Engineer: The target is the bacterial ribosomal silencing factor RsfS: MAIKKLLDVVLTSLDNGKAADVDIFDVKKITSMSDYILIASGNSRRQVNALADKLIQNVKENKFETLGVEGKAEGEWVLVDLGDIIVHIMHPSSREYYQLEKLWRNSH

The starting nanobody is: QGQLVESGGGLVQPGGSLRLSCADAGDTYGTVAMAWYRQAPGKERELVARILVNGLTSYADFVKGRFTISRDNAKSTLYLQMNSLKPEDTAMYYCARLSRLPDGEVKEYWGQGTRVTVSA

Analyst: All structures and effects on binding here come from predicted complexes and their computed interfaces, not from measurements.

Engineer: Numbering each chain sequentially, what does V106F in the binder's CDR3 do?

Analyst: It is expected to enhance affinity, and becomes the template, the design that carries forward. The starting nanobody cannot be placed reliably on RsfS, whereas this variant settles with F106 against target I30 and W104. The larger ring probably covers hydrophobic surface that valine cannot reach.

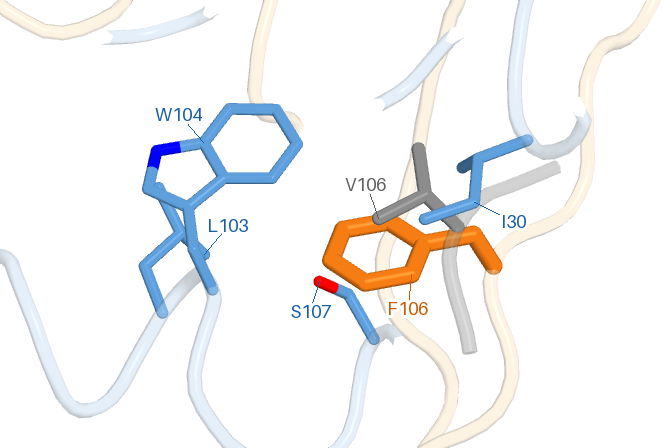
V106F near target I30 and W104, with the old binder laid onto the new pose, the old side chain gray, the new one orange and target residues blue. Here and below, any dashes link polar atoms that lie close in one sampled model; the discussion ignores those that don't recur across predictions.

Engineer: What about A33K in CDR1, with R50K and L56I in CDR2?

Analyst: The modelled interaction gets much weaker, with no dependable pose. In the template, A33 grazes target M33, and L56 rests on target E70 and L79. Binder R50 forms a salt bridge with target D81 and hydrogen bonds to the backbone of M33 and G83. Lysine keeps the charge but may not reproduce that network, though this step cannot separate the three replacements.

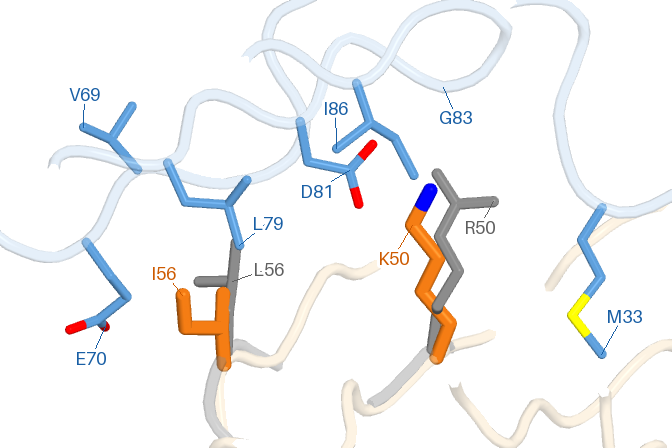
L56I and R50K overlaid on the template's pose, near target M33, E70, L79 and D81.

Engineer: And E108G in CDR3?

Analyst: That is expected to reduce affinity sharply. Binder E108 lies against target T31 and hydrogen bonds to T31 and S32, including the S32 backbone. Glycine has no side chain to accept those bonds, which may be why the binder's placement becomes uncertain.

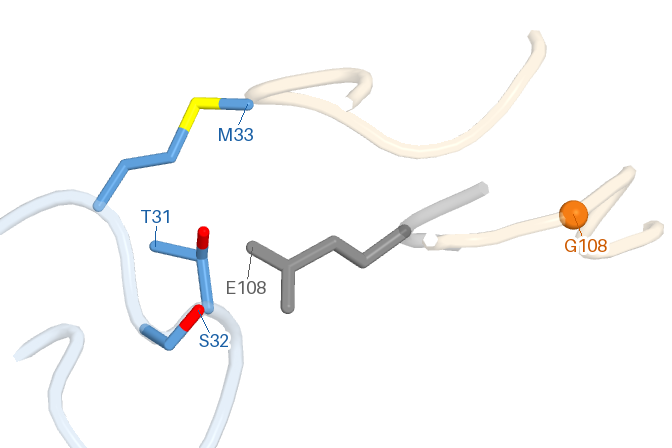
E108G overlaid on the template's pose, beside target T31, S32 and M33.

Engineer: How does F106S fare?

Analyst: The modelled interaction becomes far weaker. A small polar group replaces the ring that lies on target I30 and W104, and no clear pose remains. Together with the valine result, this suggests that the position needs a large hydrophobic surface.

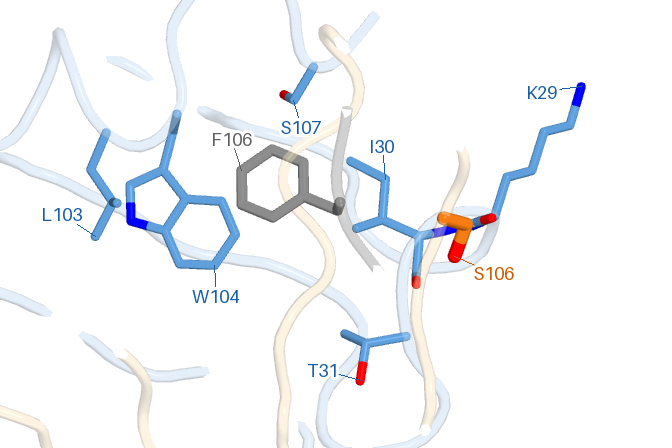
F106S superimposed on the template's pose, near target I30, L103 and W104.

Engineer: What happens with E108K?

Analyst: A large reduction in affinity is expected, and the docking is unreliable. Lysine is long and polar, but it reverses the charge and cannot accept hydrogen bonds from target T31 and S32 as glutamate can. Simply having a side chain there is apparently not enough.

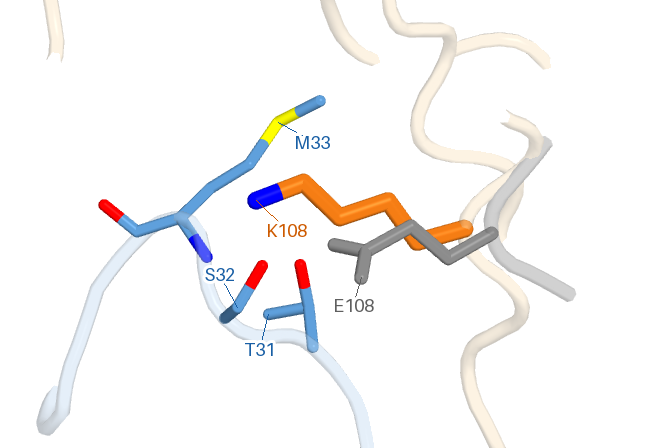
E108K laid onto the template's pose, beside target T31, S32 and M33.

Engineer: Suppose A35L in CDR1 comes with L98Y and E108Q in CDR3.

Analyst: Together they greatly weaken the modelled interaction. In the template, A35 only brushes target M33, L98 sits against target T31, M33 and W104, and E108 bonds to target T31 and S32. The variant has no settled pose. Two bulkier residues may crowd this target loop, and glutamine removes a charge, but none can be blamed individually.

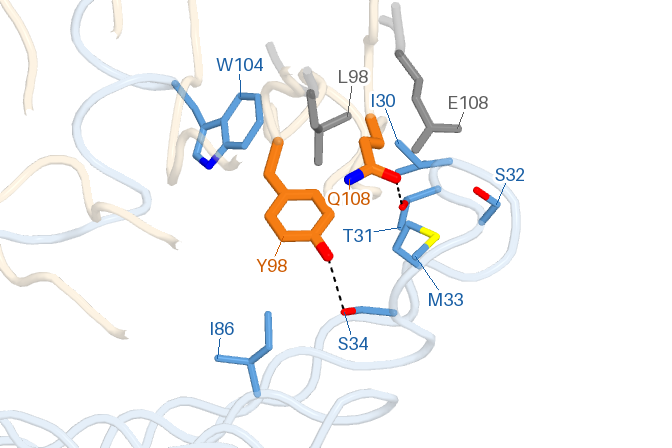
L98Y and E108Q with target T31, S32, M33 and W104.

Engineer: What does R50Y do on its own?

Analyst: It is expected to reduce affinity severely, leaving the pose unresolved. Tyrosine offers bulk and a hydroxyl, but no positive charge for target D81. It is also unlikely to bridge the backbone of target M33 and G83 as arginine does with its several hydrogen bond donors.

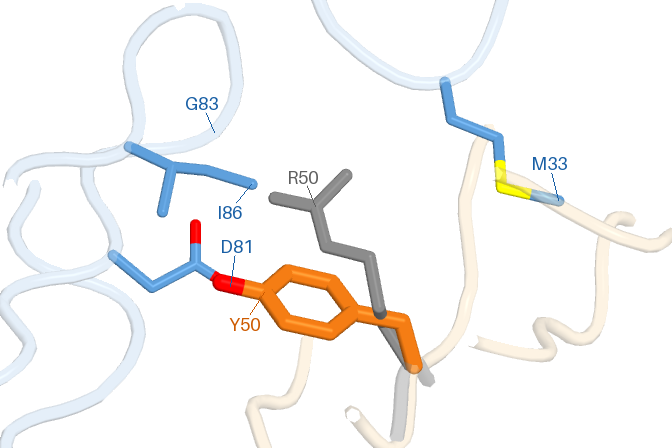
R50Y overlaid on the template's pose, among target M33, D81, G83 and I86.

Engineer: And an aliphatic residue there, R50I?

Analyst: Again the modelled interaction is much weaker, with no trustworthy placement. Isoleucine's side chain can make neither the salt bridge nor the hydrogen bonds, and it may leave target D81 covered without a partner.

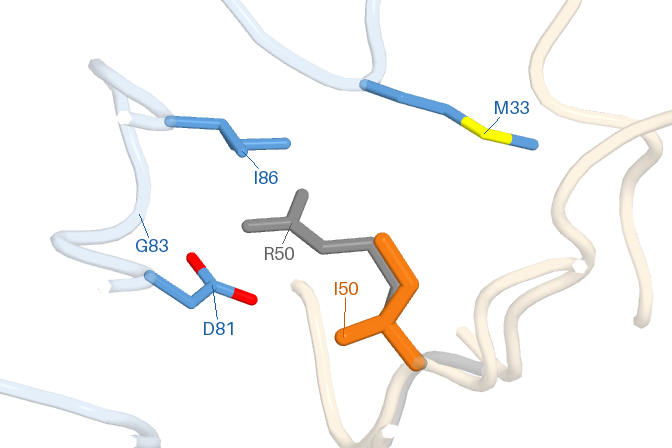
R50I superimposed on the template's pose, among target M33, D81, G83 and I86.

Engineer: How about L56F, F106S and E108S in one step?

Analyst: Expected affinity drops steeply, and the pose is uncertain. The step alters the leucine on target E70 and L79, the ring on target I30 and W104, and the glutamate bonded to target T31 and S32. F106S is already very damaging alone, so this says little about the other two.

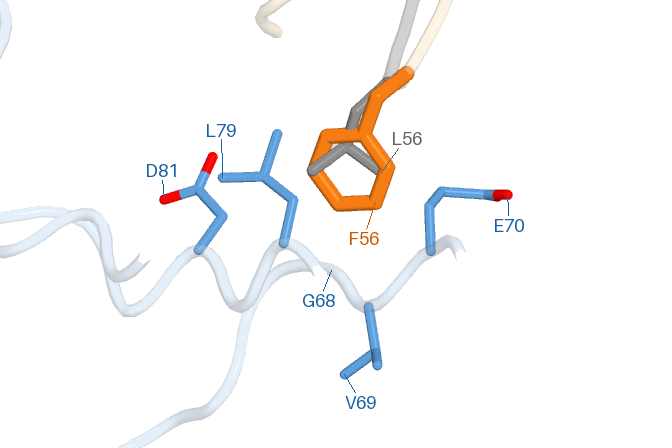
L56F laid onto the template's pose, near target E70, L79 and D81.

Engineer: What comes of R100P in CDR3?

Analyst: The modelled interaction gets weaker, though less drastically. Binder R100 leans on target L103 and hydrogen bonds to the backbone of K102, L103 and R105, in a target helix. Proline cannot donate those bonds and restricts the binder's loop. Either effect could explain why the variant lacks a reliable pose.

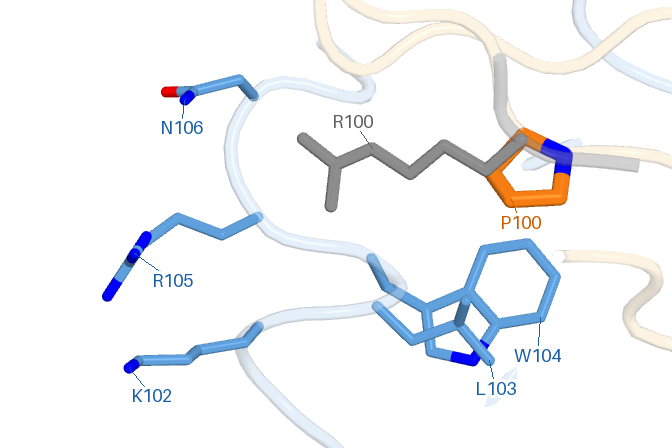
R100P overlaid on the template's pose, beside target K102, L103 and R105.

Engineer: What if L56I is paired with F106Y?

Analyst: The pair is expected to enhance affinity, and both enter the template. The pose shifts. Binder I56 keeps leucine's contacts with target E70 and L79 and adds G68, V69 and D81. The ring at 106 stays on target I30 but trades W104 for F25, V27 and I37, a hydrophobic patch well suited to an aromatic face.

Elsewhere, binder A35 now presses on target M33, and framework Y37 hydrogen bonds to target T31 and the S32 backbone. Binder V32 leaves target L103 and W104, and binder N54 leaves target W77. This step alone cannot say which replacement matters.

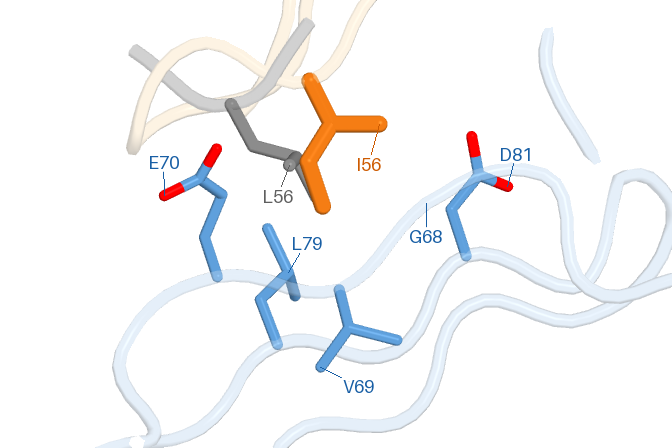
L56I with target G68, V69, E70, L79 and D81.

Engineer: Then what does the reversal I56L show?

Analyst: Expected affinity is essentially unchanged, so the template keeps I56. Leucine touches the same target G68, V69, E70 and L79, missing only D81. Either aliphatic residue seems to serve, which points to F106Y as the likelier source of the preceding gain.

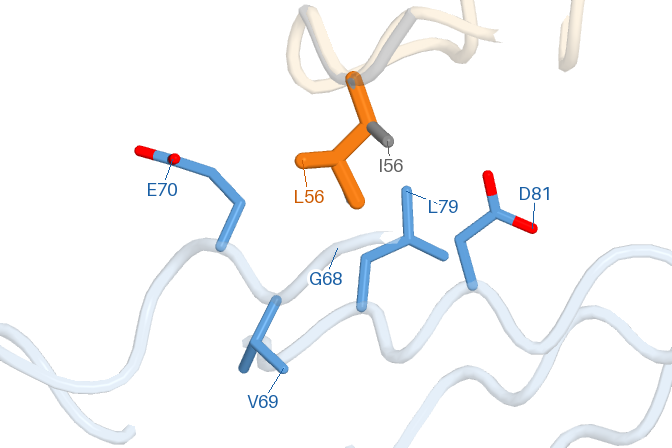
I56L with target G68, V69, E70, L79 and D81.

Engineer: How do T31F in CDR1, N54L in CDR2 and Y106F fare together?

Analyst: The modelled interaction gets much stronger, and this variant becomes the template. Binder L54 retains asparagine's contacts with target E70 and L79 and adds W77, plausibly a better match for these largely nonpolar strand residues. Binder T31 touches target W104, whereas F31 finds no consistent partner. F106 covers the same patch as tyrosine, so the hydroxyl looks dispensable.

Binder Y37 also rearranges. It gives up its bonds to target T31 and the S32 backbone, along with its packing on S32, to bond with the S32 side chain and rest on M33. N54L has the most obvious chemical rationale, but no variant isolates its share.

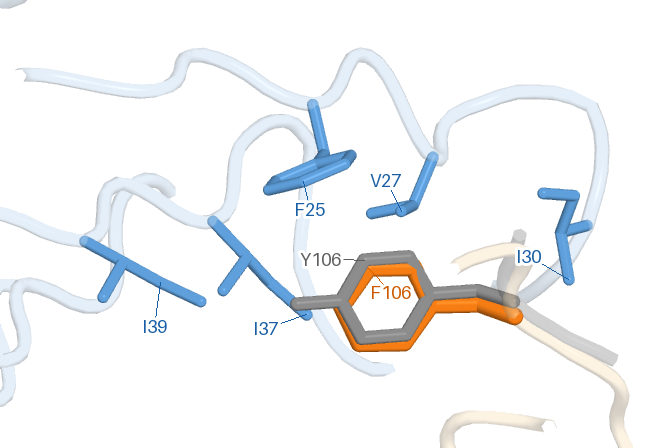
Y106F among target F25, V27, I30, I37 and I39.

Engineer: What does R50I do in this template?

Analyst: It is still expected to reduce affinity greatly. Here R50 lies against target M33 while keeping its bonds to the M33 and G83 backbone and its salt bridge to D81. With isoleucine no convincing pose emerges, so the gains elsewhere apparently cannot substitute for that network.

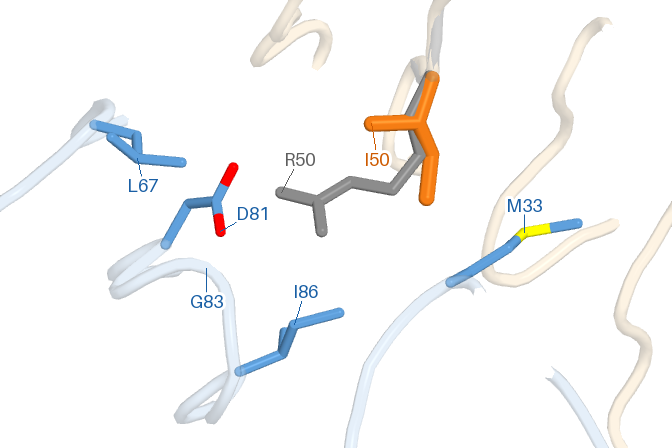
R50I laid onto the template's pose, near target M33, L67, D81 and G83.

Engineer: And G30I in the binder's CDR1?

Analyst: The modelled interaction stays about as strong, and the template keeps glycine. Binder G30 has no lasting contact, while isoleucine reaches target Y98, E101 and R105. The contacts do not explain why that added packing brings no benefit.

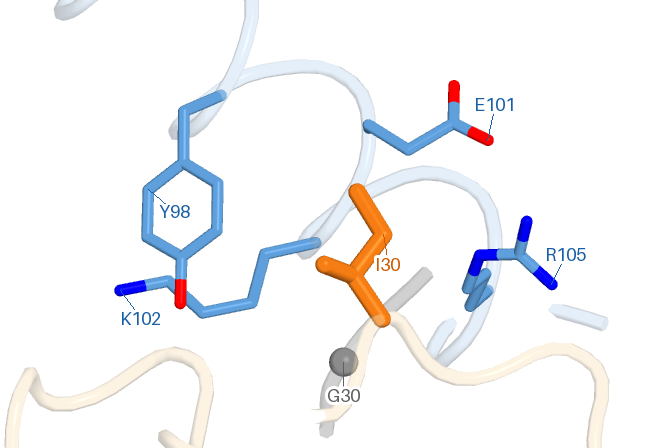
G30I beside target Y98, E101, K102 and R105.

Engineer: What about L54Y in CDR2, with G104Y and E108Y in CDR3?

Analyst: They are expected to reduce affinity substantially, and the binder's position becomes unclear. In the template, L54 sits on target E70, W77 and L79, G104 skims target F25, and E108 touches and hydrogen bonds to target T31. Three large rings may crowd the interface, and losing glutamate fits the earlier results at 108, but the effects cannot be separated.

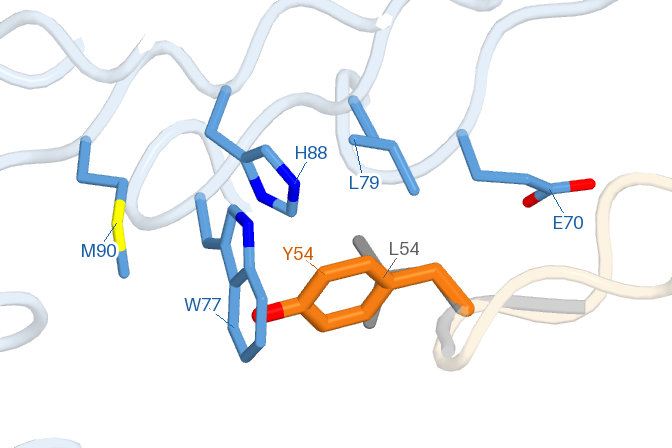
L54Y overlaid on the template's pose, near target E70, W77 and L79.

Engineer: Which design ranks highest overall?

Analyst: The one carrying T31F, N54L, L56I and V106F, whose modelled interaction is far stronger than the starting design's and whose interface is predicted with confidence: QGQLVESGGGLVQPGGSLRLSCADAGDTYGFVAMAWYRQAPGKERELVARILVLGITSYADFVKGRFTISRDNAKSTLYLQMNSLKPEDTAMYYCARLSRLPDGEFKEYWGQGTRVTVSA

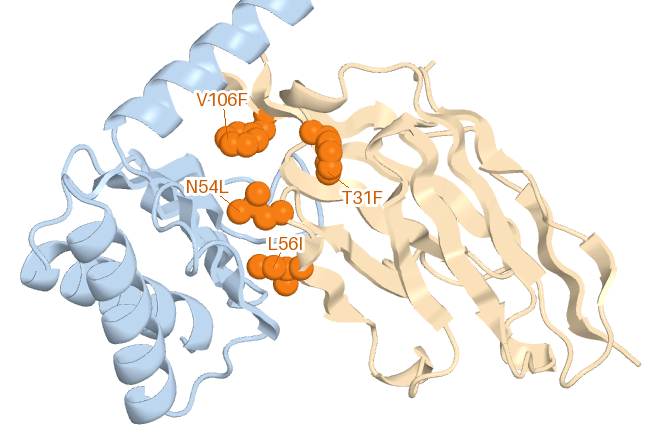
The whole final complex, with the target pale blue, the binder pale orange and side chains that differ from the start as orange spheres.

Engineer: So what does RsfS want from a binder?

Analyst: The predictions favor polar anchors supported by hydrophobic packing. One anchor is arginine at binder position 50, paired with target D81 and the backbone of M33 and G83. Another is glutamate at 108, bonded to target T31, with binder Y37 engaging the neighboring S32.

For packing, they favor an aromatic ring at 106 over target F25, V27, I30 and I37, and isoleucine or leucine at 56 against target G68 to E70 and L79. In the best design, binder L52, V53 and L54 extend that cover across target W77, L79 and I86, while binder A35 and L98 meet target M33, though none of these is varied alone.

They argue against tyrosine or isoleucine at 50, glycine or lysine at 108, small residues at 106 and proline at 100. Adding bulk at several contact positions at once also fares poorly, although those variants lose E108 too.